# Designing a nanobody against an actinomycete polyketide cyclase

The nanobody covers a patch of this polyketide cyclase where loops meet strands and a helix, mixing aromatic and aliphatic side chains with charged ones.

Target: MDPAVRAAIDAANKNDIAAFLGCFTEDGVVDDWGREFRGAKRIAEWSDNEFIGKQVSLDVTDVEERDGEIVVTAQVGGSGFNGPSHFSFRVDGDKVSRMTIRA

Starting nanobody: EVQLVESGGGLVQPGGSLRLSCAASGFTFDDYAMSWVRQAPGKGLEWVATIGYDGSIIDYVDSVKGRFTISRDNAKKSLYLQMNSLRAEDTAVYYCAKGPLFFAGKDSGYRGQGTLVTVSS

Modelled complex:
């Protein structure tokens, strides 16, 4: 698994918002079911409300590379809904430029 | 205060259909993905379906694909679940829930009281 992607997943699993934000490029994007959050401030607000703030846990069950993206399949835990999710990562250099969340 | 009120449940024979509704208030409905989750007797919560904030992104748990259709009407602040070809294993209390991804453990403030669907011969 790409080191940038591993770093983002590890930060999320430690509920470490500073490390998580540090995994993204300056204008990086989180796309949460079509709702986009661009840049560290917007991603932090989303994460506090919907992701790390919900104490997410990601139990990775599969990783594949598809069309220049790394697609991570994870069982998502925490104080929100339980279900399988696909996290698609686009990497630019050593950082994540886009993380897309789908079922 | 977030309020979600589910309706449309009832008793139906296998192969039948039901349409569930959820009326939402107390938050900006149009800004959030919405989900249906269900709880069968004696079991934990199971994710059923999620619809993105504008309705363009939709997915379902594999066991209901092709049978259930999630939809929303942002003007009416309402979420729907059309359930066709119902099976006994679909028997559950169905909850409307704010948001897409996270396990609803102790956070009952983001789902309604539920509506009971019973599929029985």

Numbering runs sequentially along each chain, without an antibody scheme. Initially, CDR2 gathers around target Trp33, CDR1 meets target Arg35, and CDR3 reaches target Phe51, Val56, Val76 and Phe81.

All structures and outcomes here come from computer prediction, with nothing measured in the laboratory. Each candidate is made from the baseline, the best design so far, and replaces it only by beating it. Mutated residues always belong to the binder, and their contact partners to the target.

## Thr50→Leu + Ile58→Glu + Tyr110→Trp

Problem: Thr50 rests against Trp33, Ile58 grazes it, and Tyr110 brushes Lys54. Do two larger residues and an acid help?

Solution: The candidate comes out far behind in the prediction, with no reliable pose. Leucine may crowd Trp33, though the other mutations could be responsible.

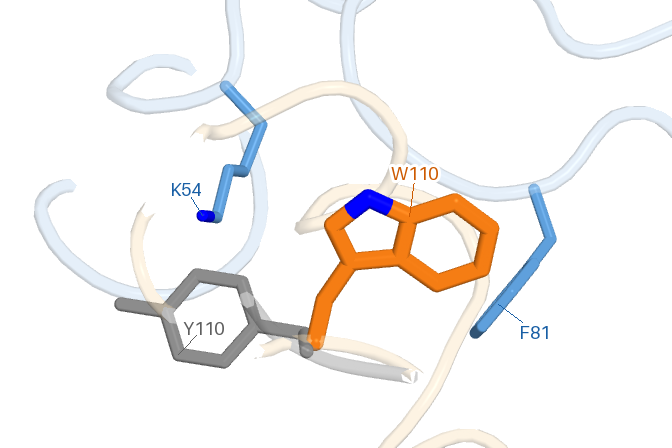
Tyr110→Trp is overlaid on the baseline pose near target Lys54 and Phe81, with the old side chain gray, the new orange and the target blue. The close-ups each come from a single predicted structure, whose polar contacts are dashed; the text counts only contacts that most of the models share.

## Gly52→Trp + Ala97→Lys

Problem: Gly52 skims Trp33, while Ala97 has no consistent partner. What follows when both grow?

Solution: Predicted binding is much worse, and the nanobody's placement becomes uncertain. Either position may lack room for a long side chain.

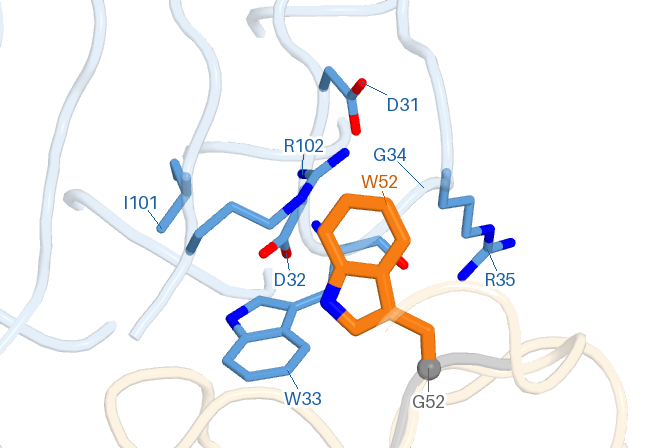
Gly52→Trp is overlaid on the baseline pose near target Trp33, Gly34 and Arg35.

## Gly99→Val + Ala104→Val

Problem: In CDR3, Gly99 makes no lasting contact and Ala104 grazes Ser79, Gly80 and Phe81. What do two valines do?

Solution: Predicted binding hardly changes, so neither is kept. Val104 meets Phe81 and the pose shifts. Gains may offset losses, which include binder Pro100's contact with Trp33.

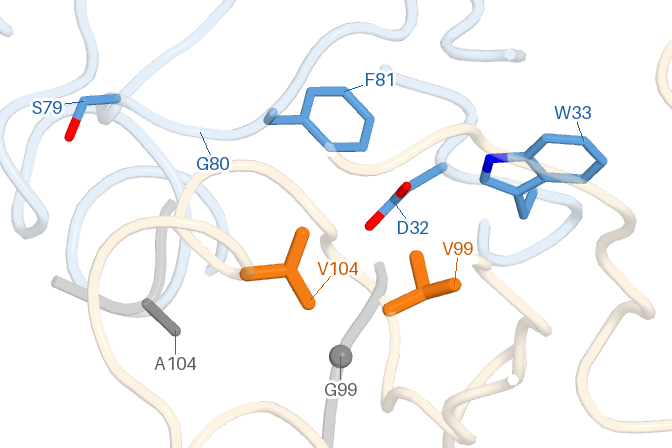
Gly99→Val + Ala104→Val appear with target Asp32, Trp33 and Phe81.

## Asp59→Phe + Phe103→Ser

Problem: Asp59 lies against Trp33 and Ala103, and Phe103 against Phe81. What if CDR2 gains a ring and CDR3 loses one?

Solution: The predicted effect is negative. No dependable pose emerges, so lost hydrophobic contact at position 103 is only a possible cause.

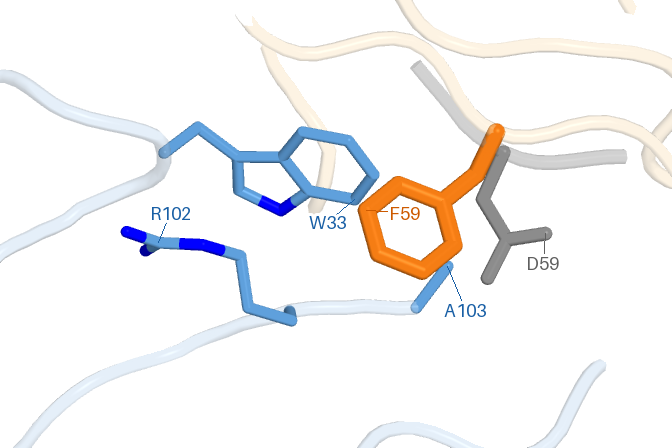
Asp59→Phe is shown with target Trp33, Arg102 and Ala103.

## Leu101→Pro + Phe102→Tyr

Problem: Leu101 only brushes Trp33 and its surroundings, while Phe102 sits among Phe51, Val56 and Val76. How do proline and tyrosine fare here in CDR3?

Solution: The pair is predicted to bind better and becomes the baseline. Pro101 settles against Trp33, while Tyr102 hydrogen-bonds to Asp32 and contacts Val76 and Ile101. A stiffer loop, the new bond or both may help.

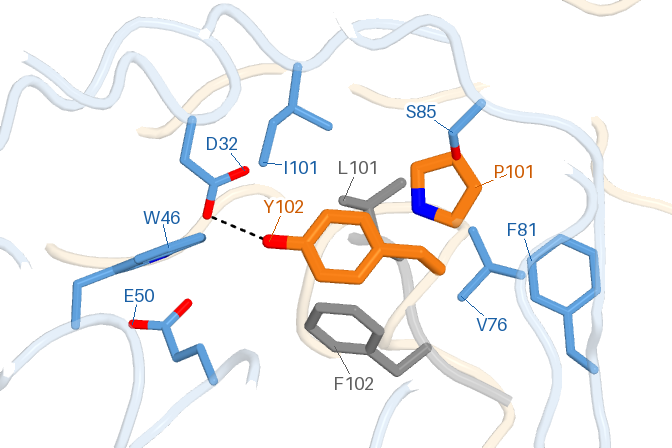
Leu101→Pro + Phe102→Tyr appear with target Asp32, Val76 and Ile101.

## Tyr102→Trp + Gly105→Tyr

Problem: Tyr102 bonds to Asp32, and Gly105 skims the Phe81 loop. Does more aromatic bulk suit them?

Solution: This candidate comes out behind in the prediction. Trp102 contacts Val56, Val76 and Ile101, while Tyr105 meets Phe81 and bonds to the Gly80 backbone. These gains may not repay losing the Asp32 bond and binder Pro100's contact with Trp33.

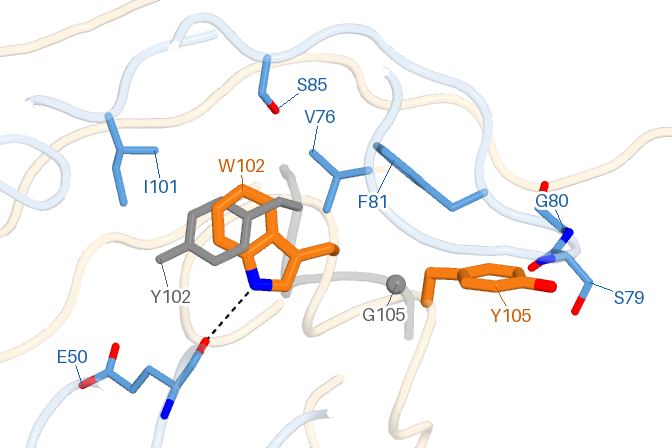
Tyr102→Trp + Gly105→Tyr appear with target Val76, Gly80 and Phe81.

## Tyr53→Arg + Tyr102→Phe + Gly105→Leu

Problem: Tyr53 in CDR2 covers Gly34 and Arg35, Tyr102 bonds to Asp32, and Gly105 grazes Phe81. What does replacing all three do?

Solution: The prediction is about level, and the baseline stays. Arg53 makes only glancing contact, and Phe102 meets Lys54, Val56 and Val76 without the bond. Leu105's contact with Phe81 may compensate.

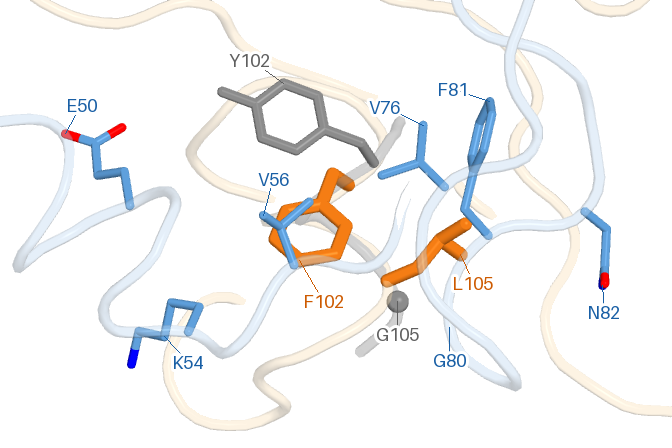
Tyr102→Phe + Gly105→Leu appear with target Val56, Val76 and Phe81.

## Tyr102→Lys + Lys106→Asn

Problem: Tyr102 touches Asp32, Val76 and Ile101, while Lys106 hydrogen-bonds to the backbone of Lys54 and Gln55. What comes of relocating the positive charge?

Solution: It is predicted to diminish binding. Both new residues make only faint contact. Lysine probably suits the hydrophobic patch poorly, and asparagine may be too short for those backbone bonds.

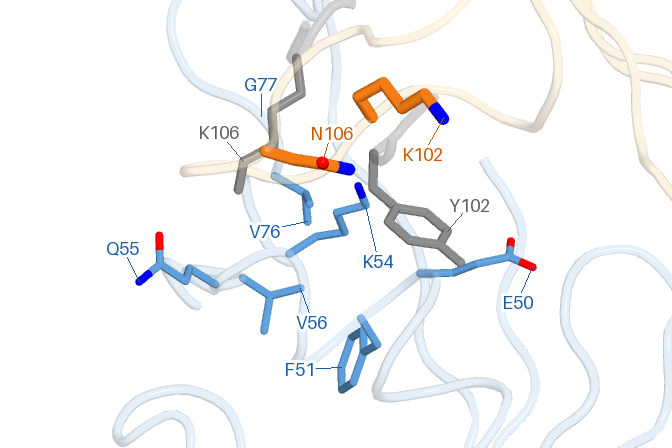
Tyr102→Lys + Lys106→Asn appear with target Lys54, Gln55 and Val76.

## Thr50→Tyr + Ile57→Asn + Phe103→Asp

Problem: Thr50 and Ile57 flank Trp33, and Phe103 now leans on Glu50 and Lys54. How do a ring, an amide and an acid fare?

Solution: The predicted effect is strongly negative, leaving no trustworthy pose. Disturbed packing around Trp33 or repulsion between Asp103 and target Glu50 could contribute.

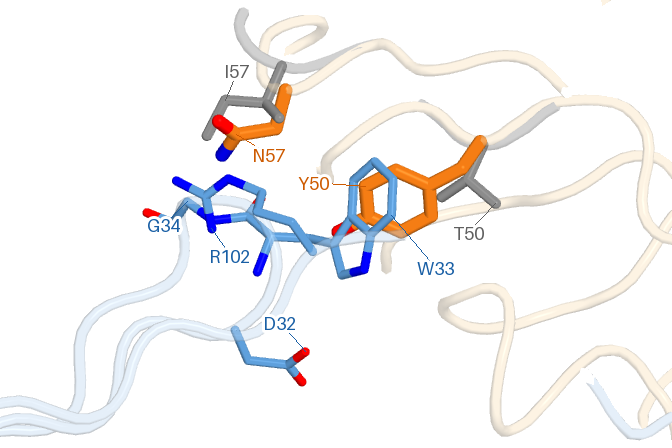
Thr50→Tyr + Ile57→Asn are overlaid on the baseline pose near target Trp33 and Arg102.

## Tyr53→Ile + Gly105→Tyr

Problem: Tyr53 covers Gly34 and Arg35, while Gly105 brushes the Phe81 loop. What if one site loses tyrosine and the other gains it?

Solution: The candidate is predicted to bind worse. Ile53 keeps only Arg35, and Tyr105 meets Gly77 and Phe81. The cost may lie elsewhere, as binder Tyr32 leaves Glu50 and binder Tyr110 loses a bond to Lys54.

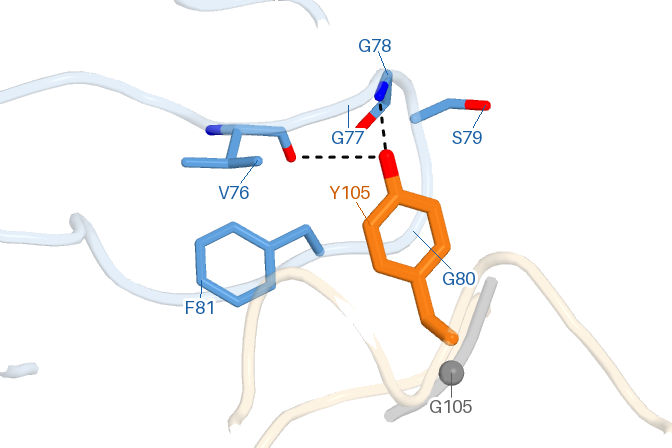
Gly105→Tyr is shown with target Gly77, Gly80 and Phe81.

## Gly52→Tyr + Pro101→Trp

Problem: Gly52 grazes Trp33 and Pro101 rests on it. Do aromatic neighbors suit that tryptophan?

Solution: The pair falls far behind in the prediction and yields no convincing pose. Crowding is plausible, as with the earlier enlargement of Gly52.

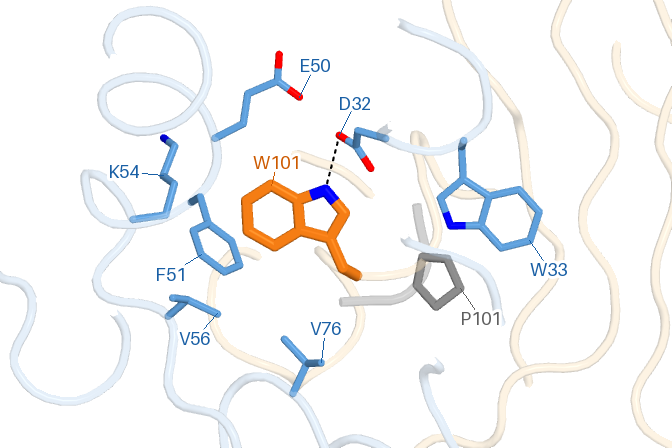
Pro101→Trp is shown with target Asp32, Trp33 and Phe51.

## Tyr32→Trp + Thr50→Arg + Tyr102→Leu

Problem: Tyr32 in CDR1 contacts Glu50, Thr50 contacts Trp33, and Tyr102 bonds to Asp32. What happens when all three CDRs change?

Solution: Predicted binding drops sharply, with the pose unresolved. Bulky, charged arginine beside Trp33 is one suspect.

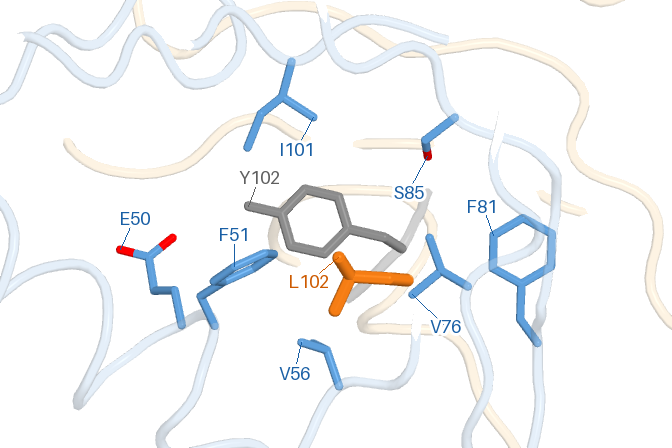
Tyr102→Leu is overlaid on the baseline pose near target Phe51, Val56 and Val76.

## Ile57→Phe + Tyr102→Phe

Problem: Ile57 touches Trp33 and Arg102, while binder Tyr102 bonds to Asp32. How do two phenylalanines compare?

Solution: They are predicted to bind far worse. Phe57 adds contact with Gly34, and Phe102 returns to Phe51 and Val56. However, binder Tyr32, Val37 and Asp59 lose contacts. Since Phe102 appeared in a level candidate, Phe57 may be the disruption.

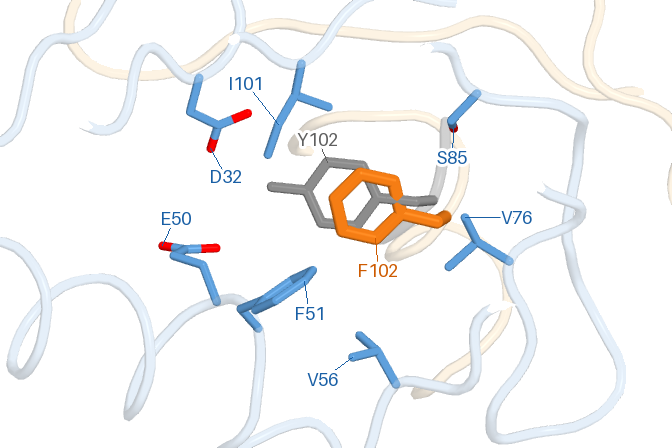
Tyr102→Phe is shown with target Asp32, Phe51 and Val76.

## Phe103→Leu + Lys106→His + Asp107→Gly

Problem: Phe103 leans on Glu50 and Lys54, Lys106 bonds to the target backbone, and Asp107 now lacks a steady partner. What does trimming this CDR3 stretch do?

Solution: It is predicted to boost binding greatly, and all three mutations enter the baseline. Leu103 keeps both partners, His106 makes light contact, and Gly107 makes no stable one. The contacts do not explain the gain.

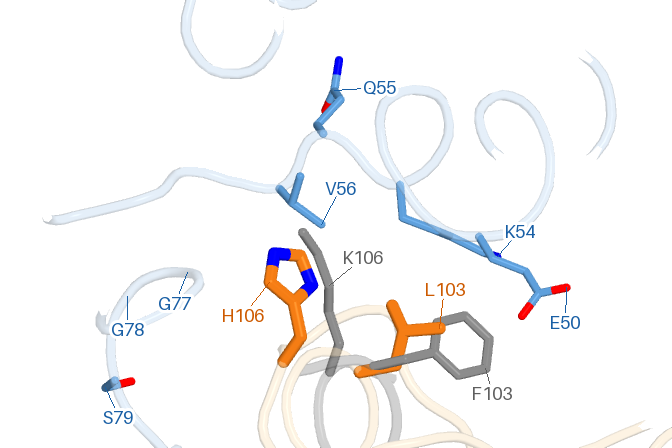
Phe103→Leu + Lys106→His appear with target Glu50, Lys54 and Gln55.

## Thr50→Val + Ile57→Val + Pro101→Asn

Problem: Thr50, Ile57 and Pro101 all press against Trp33. How do two valines and an asparagine fare?

Solution: They come out far behind in the prediction. Both valines keep their contacts, but Asn101 only skims Trp33. Losing proline's packing and rigidity may be the main cost.

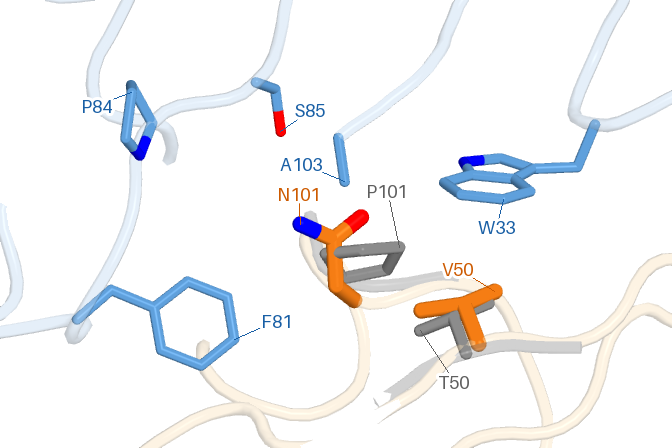
Thr50→Val + Pro101→Asn appear with target Trp33, Phe81 and Pro84.

## Asp31→Trp + Tyr102→Val

Problem: Asp31 in CDR1 has a backbone hydrogen bond with Arg35. Tyr102 bonds to Asp32 and touches Phe51, Val76 and Ile101. What if one grows and the other shrinks?

Solution: The predicted effect is positive, giving a new baseline. Trp31 lies against Arg35, possibly a cation–π pairing, and Val102 fits against Phe51, Val56 and Val76. Binder Leu45 gains a backbone bond with Gly80. The Asp32 bond thus seems dispensable, though neither mutation can take sole credit.

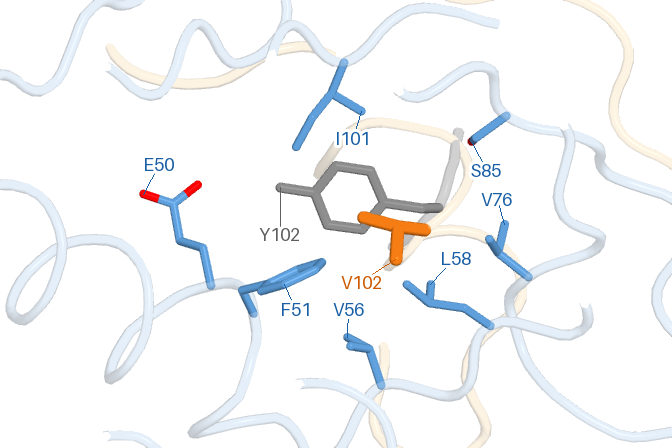
Tyr102→Val is shown with target Phe51, Val56 and Val76.

## Trp31→Asp + Val102→Phe + His106→Gly

Problem: Trp31 meets Arg35, Val102 occupies the hydrophobic patch, and His106 now bonds to the backbone of Lys54 and Gln55. What do two reversions and a glycine bring?

Solution: Predicted binding is far worse. Asp31 regains its bond and Phe102 keeps the patch, but Gly106 merely brushes Asn82. Losing histidine's bonds and framework contacts with Gly80 and Phe81 probably contributes.

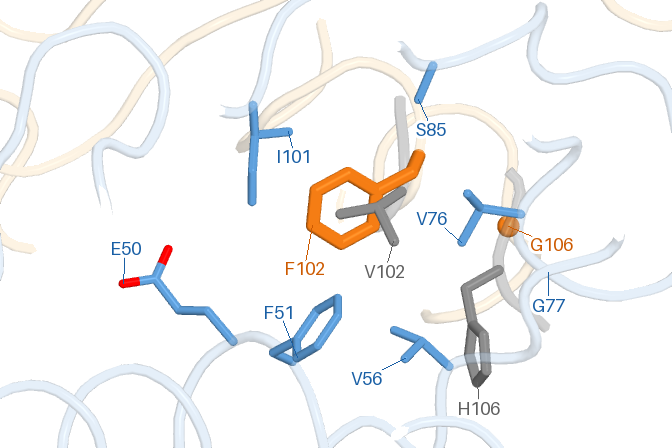
Val102→Phe + His106→Gly appear with target Phe51, Val56 and Val76.

## What this target wants from a binder

The best design carries Asp31→Trp + Leu101→Pro + Phe102→Val + Phe103→Leu + Lys106→His + Asp107→Gly. It has a confidently modelled interface and is predicted to bind far better than the start.

Final nanobody: EVQLVESGGGLVQPGGSLRLSCAASGFTFDWYAMSWVRQAPGKGLEWVATIGYDGSIIDYVDSVKGRFTISRDNAKKSLYLQMNSLRAEDTAVYYCAKGPPVLAGHGSGYRGQGTLVTVSS

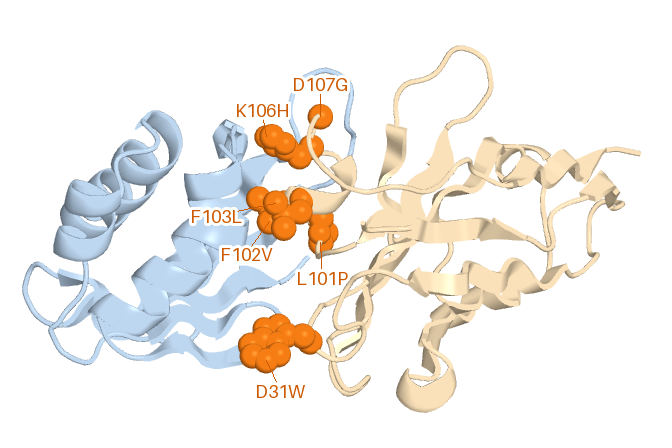
The final complex shows the target in pale blue, the binder in pale orange and the mutated side chains as orange spheres.

The predictions favor surrounding target Trp33 with compact binder residues: Thr50, Ile57, Asp59, Pro100 and Pro101. They also favor a modest hydrophobic side chain at 102 for target Phe51, Val56 and Val76, aromatics at 31 and 53 for target Arg35, and a residue at 106 that can hydrogen-bond to the target backbone. Binder Tyr32 and Leu103 cover the helix at target Glu50, while framework Val37, Leu45 and Trp47 hold target Phe81.

The predictions disfavor bulk at binder positions 50, 52 and 57, replacement of Pro101, lysine at 102, small polar residues at 103 and tyrosine at 105. Every candidate combined mutations, so these preferences for single positions remain inferences.